The target is a bacterial carrier domain-containing protein, with the sequence: MGHAGRVRATFLDLVQTSDAAPPPDPFVRDIVDILRRVSRLPIEPTLDSELLADLGFDSLQVLELVGEIEDHFKITVPPNDLARVRTVAQVAAEVRALVATPERRA

The starting binder is a nanobody, numbered sequentially along its chain: QVQLQESGGGLEQAGDSLRLSCAASGLTVRDYTMGWFRQAPGKEREFVAYIRGNSDSTYYTNSVKGRFTISRDNAKNTVYLQMNSLKPEDTAVYYCARINPRAWNPNSDEYHYWGQGTQVTVSS

Computed backbone of the complex, before any changes:
């Protein structure tokens, strides 16, 4: 029997852990590096950057982003997962939740 | 009027090979990014592979890299998916599509001109 447990941590929980500027989040750092590699433009992503509206990503780059995230983090990203998120912070939160879920590890 | 017609699906055993075809009319496959998606029972449709128009550059979802090859024959206006080393988890209805790179969600109906699909079943 496969385990399809729902991830309970939310983006807001991850982002709102400190009043001070947080230290570099290794997931955010790695996500930004992947975004720069997939992007054909010189981008400077921030947590609030929207992939489509701010960074200019299109549907092919979303497909590539999923593959690069899976390879780097050794996870399986469910179909349409990244279509439901808009910002870099939301991508990082989703990746963190997937890494924490044992059946999603490749 | 654009039509994509998939064919070549069937019942295979694990380790077998199978080649799917997507015959197109109403569009020239050379000019567009064409792709294959698949949908297993009870699951969402997922990306498998694409081939870009004109450049023929390709991209594959990780679960099929090294096993599947997308290609196109411009003279026949046909896109192919060569599937080698089939696994039971490859069991799905396979859809050919013209991908609209301007759309945000690559798995939605916004990637219009889906074919009817062809069933691939892989038994262990």
């Amino acid at each position: 029997m496969g385990h399809a447990g729902r991830v309970r941590a939310t983006f807001l929980d991850l982002v709102q852990t400190s009043d001070a500027a947080p230290p570099p989040d290794p997931f955010v750092r790695d996500i930004v590096d992947i975004l720069r590699r997939v992007s054909r433009l010189p981008i400077e992503p921030t947590l609030d950057s929207e992939l489509l509206a701010d960074l200019g990503f299109d549907s092919l780059q979303v497909l590539e982003l999923v593959g690069e995230i899976e390879d780097h983090f050794k996870i399986t990203v469910p179909p349409n997962d990244l279509a439901r998120v808009r910002t870099v912070a939301q991508v990082a939160a989703e990746v963190r939740a997937l890494v924490a879920t044992p059946e999603r590890r490749a | 009027q654009v039509q994509l017609q998939e064919s070549g699906g069937g019942l295979e055993q694990a380790g077998d090979s199978l080649r799917l075809s997507c015959a197109a009319s109403g569009l020239t496959v050379r000019d567009y990014t064409m792709g294959w998606f698949r949908q297993a029972p009870g699951k969402e449709r997922e990306f498998v592979a694409y081939i870009r128009g004109n450049s023929d550059s390709t991209y594959y979802t990780n679960s099929v890299k090294g096993r599947f090859t997308i290609s196109r024959d411009n003279a026949k206006n046909t896109v192919y998916l060569q599937m080698n080393s089939l696994k039971p988890e490859d069991t799905a209805v396979y859809y050919c599509a013209r991908i609209n790179p301007r759309a945000w969600n690559p798995n939605s109906d916004e990637y219009h001109y889906w074919g009817q699909g062809t069933q691939v079943t892989v038994s262990s």

None of these binders has been made or assayed, and every structure and binding effect here is a computed prediction.

## Mutant 1

W104->F, in CDR3, is predicted to diminish binding sharply. The tryptophan lies against target L51, L52, V62 and A83 and hydrogen-bonds to the A83 backbone. Phenylalanine is smaller and cannot donate that bond, but the mutant yields no reliable pose in which to check the cause. The starting design remains the current lead.

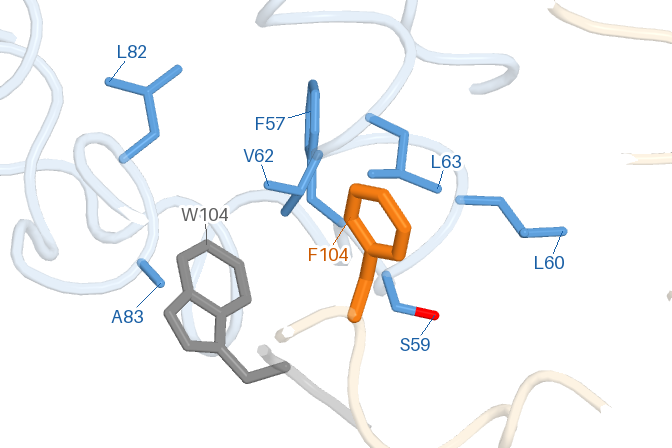
W104->F overlaid on the starting pose near target V62 and A83, with the old side chain gray, the new one orange and target residues blue. Throughout, dashed lines are the polar contacts of just the one model drawn; the discussion ignores those that don't recur across predictions.

## Mutant 2

Y59->H in CDR2, with P101->E and W104->F in CDR3, comes out ahead in the prediction. H59 hydrogen-bonds to the backbone of target L63, where tyrosine bonded to that of E64, and touches both residues. E101 keeps the backbone bond to target S59 and adds contact with L60. F104 gives up the A83 bond but retains tryptophan's hydrophobic partners and reaches F57.

Since W104->F fares badly alone, its effect apparently depends on the accompanying substitutions. All three carry forward in the current lead.

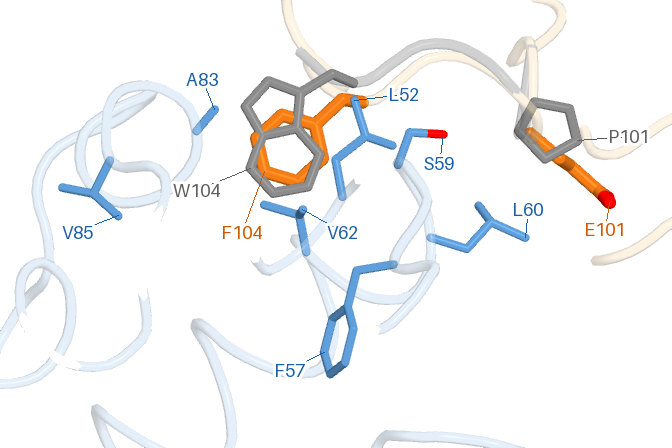
W104->F and P101->E near target L52, F57, S59, L60 and A83.

## Mutant 3

With Y50->F in CDR2 and F104->Y and P106->L in CDR3, predicted affinity is lower. F50 still meets target L60 and L63 but lacks the hydroxyl that bonded to E64. Y104 bonds to the target V85 backbone while losing L51, F57 and V62, and L106 also loses V62. Binder A103 no longer pairs its backbone with target S59. The new polar contact may be poor compensation for looser hydrophobic packing, and the lead stays.

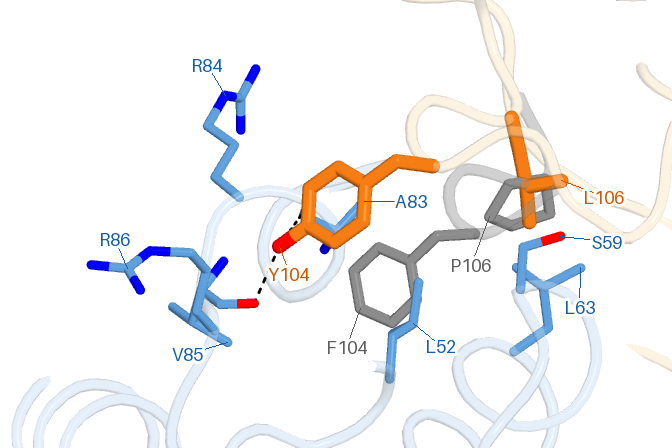
F104->Y and P106->L near target L52, L63, A83 and V85.

## Mutant 4

R52->Y in CDR2, with N105->R and N107->T in CDR3, is predicted to bind far worse. In the lead, R52 forms a salt bridge with target E64 despite lying near the positive R40. Binder N105 rests on target A83, and N107 hydrogen-bonds to target N80. Tyrosine cannot make the salt bridge, but with no dependable pose the loss cannot be assigned to one substitution.

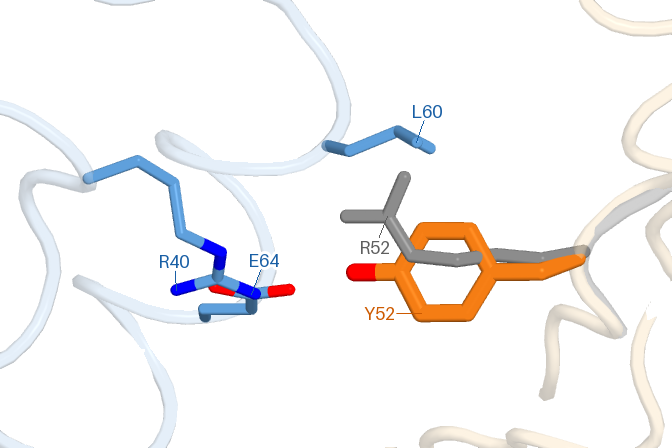
R52->Y overlaid on the lead's pose beside target R40, L60 and E64.

## Mutant 5

T33->I, in CDR1, is predicted to impair binding. Both side chains touch target L60, so a more hydrophobic residue might seem suitable. However, binder R52 loses its salt bridge to target E64, and binder H59 loses its bond to the L63 backbone. The extra bulk may shift the neighboring CDR2 contacts. Threonine stays.

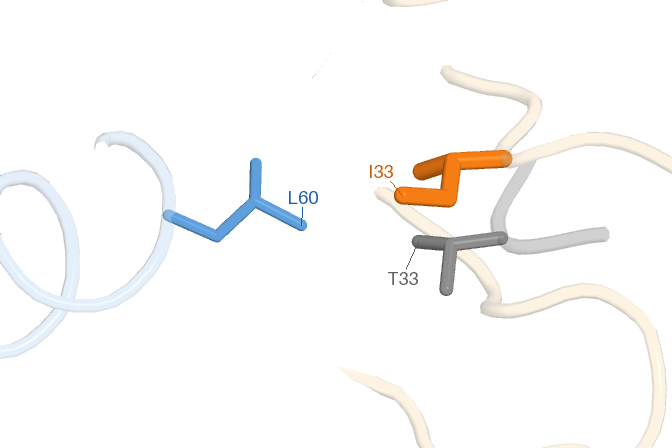
T33->I next to target L60.

## Mutant 6

The combination of Y50->L, R52->D and P106->A comes out far behind in the prediction. The substitutions remove both the Y50 hydrogen bond and the R52 salt bridge to target E64, and aspartate could repel that glutamate. Alanine also offers less surface than the proline seated against target S59, V62 and L63. These explanations rest on the lead's contacts, because the mutant has no trustworthy docking arrangement.

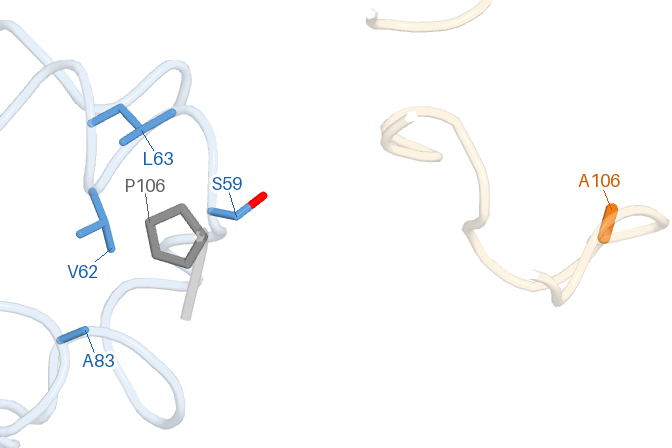
P106->A overlaid on the lead's pose near target S59, V62 and L63.

## Mutant 7

T33->Y, Y50->G and E101->Y together are predicted to diminish binding greatly. All three original residues contact target L60. Two new aromatic rings could crowd that leucine, while glycine removes the Y50 side chain that covers L63 and bonds to E64. No convincing pose emerges to distinguish these possibilities.

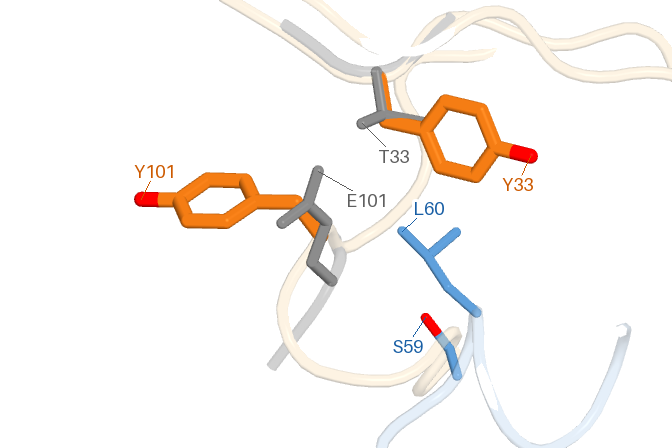
E101->Y and T33->Y overlaid on the lead's pose near target S59 and L60.

## Mutant 8

N100->K, F104->Y and P106->A, all in CDR3, are predicted to bind worse than the current lead. K100 preserves the backbone bond to target S59. Y104 again bonds to the V85 backbone and loses L51 and F57, while A106 makes no lasting contact. Binder R45 gains a bond to target N80, but the A103 backbone pairing, the N105 contact and the N107 hydrogen bond disappear. This suggests that the loop sits less well as a whole.

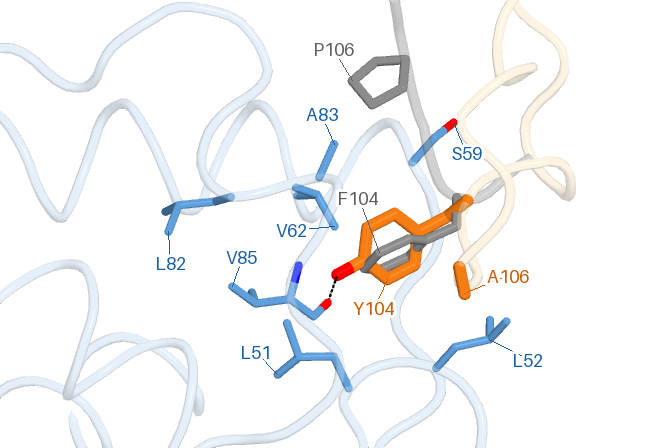
F104->Y and P106->A near target L52, S59, V62, A83 and V85.

## Mutant 9

For H59->N, F104->Y and P106->G, predicted affinity is much lower. Asparagine removes the ring lying on target L63 and E64, and tyrosine brings a hydroxyl to a largely hydrophobic patch. Glycine trades proline's rigidity and contact surface for flexibility. Any of these could contribute, and the pose is too uncertain to tell.

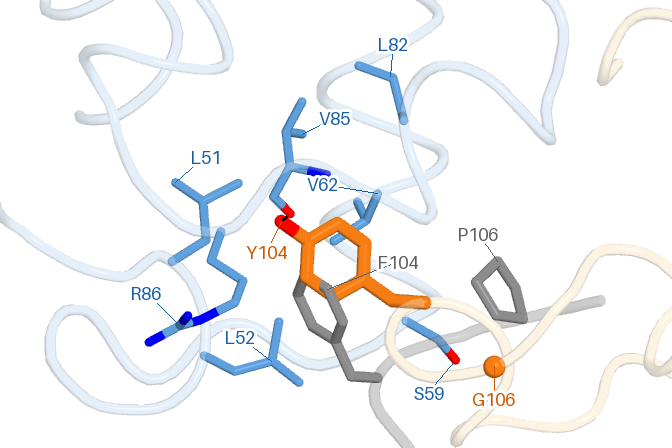
F104->Y and P106->G near target L51, L52, S59 and V62.

## Mutant 10

H59->F in CDR2, with R102->E and Y111->D in CDR3, is predicted to boost binding. F59 stays against target L63 and E64 without histidine's backbone hydrogen bond, so a nonpolar ring appears sufficient here. Binder positions 102 and 111 make no persistent target contact before or after. The contacts do not explain the gain or show which substitution supplies it. All three enter the current lead.

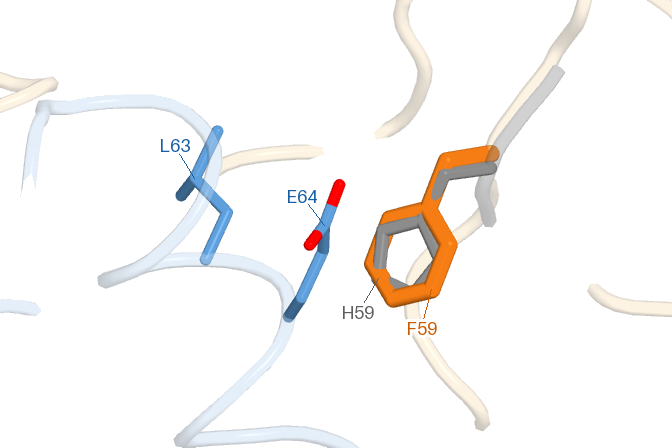
H59->F beside target L63 and E64.

## Mutant 11

N100->T, in CDR3, comes out behind in the prediction. Threonine keeps the backbone bond to target S59, and binder A103 even gains a bond to that serine, so the contacts leave the loss unexplained. Asparagine may better support the loop's shape, and it is retained.

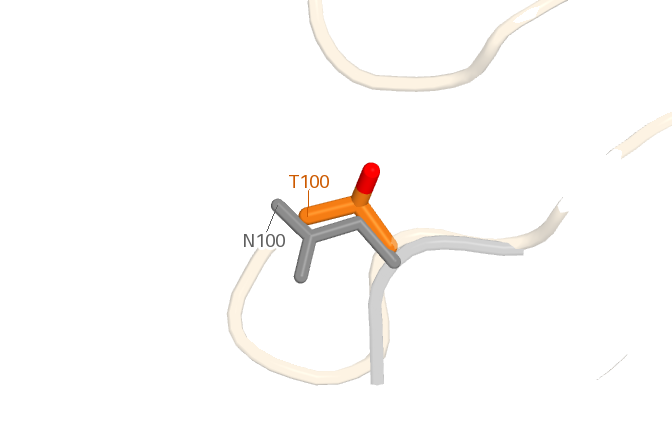
N100->T, with no target residue close enough to be drawn.

## Mutant 12

Y50->L, F59->I and F104->Y are predicted to impair binding severely. Both CDR2 rings lying on target L63 become branched aliphatic groups, and the Y50 hydroxyl that bonds to E64 is gone. Tyrosine also makes binder position 104 more polar. Hydrophobicity alone may be insufficient at positions 50 and 59, though no reliable pose supports that reading.

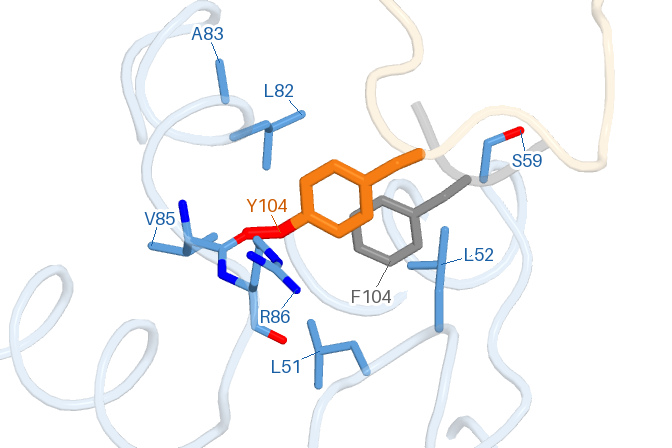
F104->Y near target L51, L52, A83 and V85.

## Mutant 13

The CDR3 set E101->D, F104->I and N107->F is predicted to bind much worse. D101 still touches target L60 but loses the backbone bond to S59. I104 reaches only L52, where phenylalanine spanned the hydrophobic patch. F107 contacts target P79 and N80 but cannot make asparagine's hydrogen bond, and framework E44 loses its salt bridge to target R84. Poorer filling at position 104 and lost polar anchors plausibly act together.

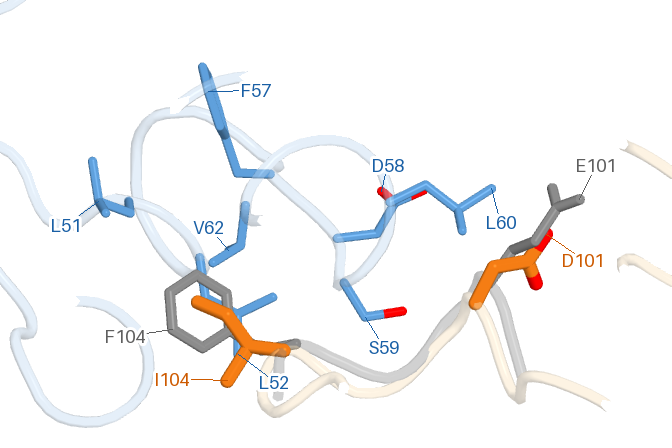
F104->I and E101->D near target L52, F57, D58, S59 and L60.

## Mutant 14

H112->N, in CDR3, is predicted to improve binding. Histidine only grazes target S59, and asparagine has no sustained target contact. Binder F104 also loses its contact with target F57, which therefore seems dispensable. The contacts offer no clear reason for the gain. This mutant becomes the current lead.

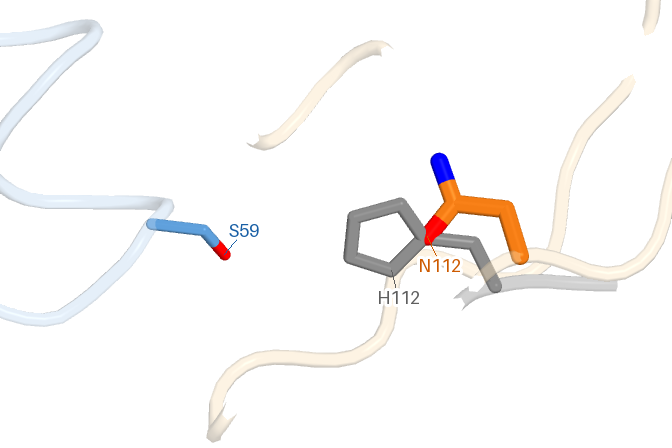
H112->N near target S59.

## Mutant 15

With Y50->F, R52->G and F104->R, predicted affinity is far lower. F50 retains target L60 and L63 but loses the bond to E64, and G52 gives up both the E64 salt bridge and contact with L60. R104 keeps only L52 from the hydrophobic patch and places its positive charge near target R86. Binder A103 loses its backbone pairing with S59, and P106 loses V62. The CDR2 and CDR3 anchors both appear compromised.

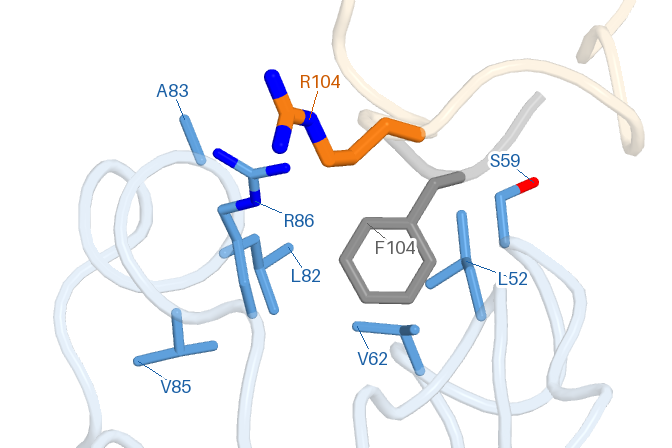
F104->R near target L52, V62, A83 and R86.

## Mutant 16

P106->K, in CDR3, is predicted to diminish binding drastically. Proline fits against target S59, V62 and L63 while constraining the loop. A long, charged lysine probably suits neither role, although the mutant gives no credible pose. As a lone substitution, it offers the most direct evidence that this position matters.

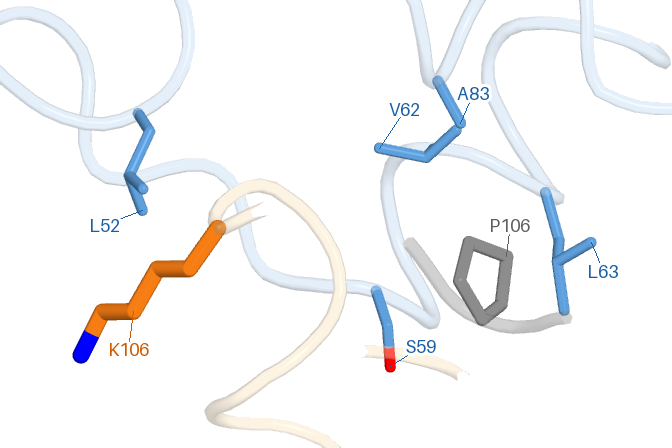
P106->K overlaid on the lead's pose near target S59, V62 and L63.

## What the target wants

The best design is mutant 14, which is predicted to bind far better than the start and has a confidently modelled interface. It carries Y59->F, P101->E, R102->E, W104->F, Y111->D and H112->N.

Its sequence is: QVQLQESGGGLEQAGDSLRLSCAASGLTVRDYTMGWFRQAPGKEREFVAYIRGNSDSTFYTNSVKGRFTISRDNAKNTVYLQMNSLKPEDTAVYYCARINEEAFNPNSDEDNYWGQGTQVTVSS

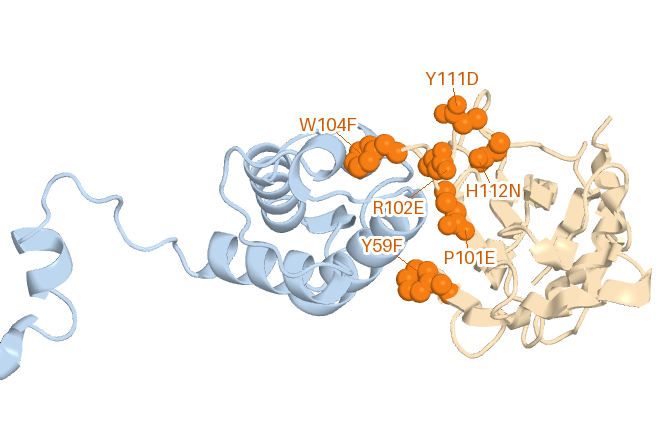
The final complex, with the target pale blue, the binder pale orange and side chains that differ from the start as orange spheres.

The predictions favor a hydrophobic ring at binder position 104, covering target L51, L52, V62 and A83. Phenylalanine serves in the final background, though not as a lone replacement for tryptophan. Tyrosine, isoleucine and arginine appear there only in combinations that fall behind. Proline is favored at 106, and the backbone of binder residues 100, 101 and 103 bonds to target S59, with asparagine preferred over threonine at 100.

Around target L60, L63 and E64, the predictions favor the small T33, rings at binder positions 50 and 59, and polar partners for E64 from the Y50 hydroxyl and the R52 positive charge. Binder F47 and I99 add hydrophobic contact. At the edges, binder E44 and N107 bond to target N80, E44 pairs with R84, and binder N62 bonds to G67, E70 and D71. Of these edge residues only N107 is varied, and never alone.

The changes to avoid, on these predictions, are added bulk at binder position 33, charge at 104 or 106, and loss of the bonds to target E64. Binder positions 102, 111 and 112 accept small or acidic polar residues in the improved designs, for reasons the modelled contacts do not reveal.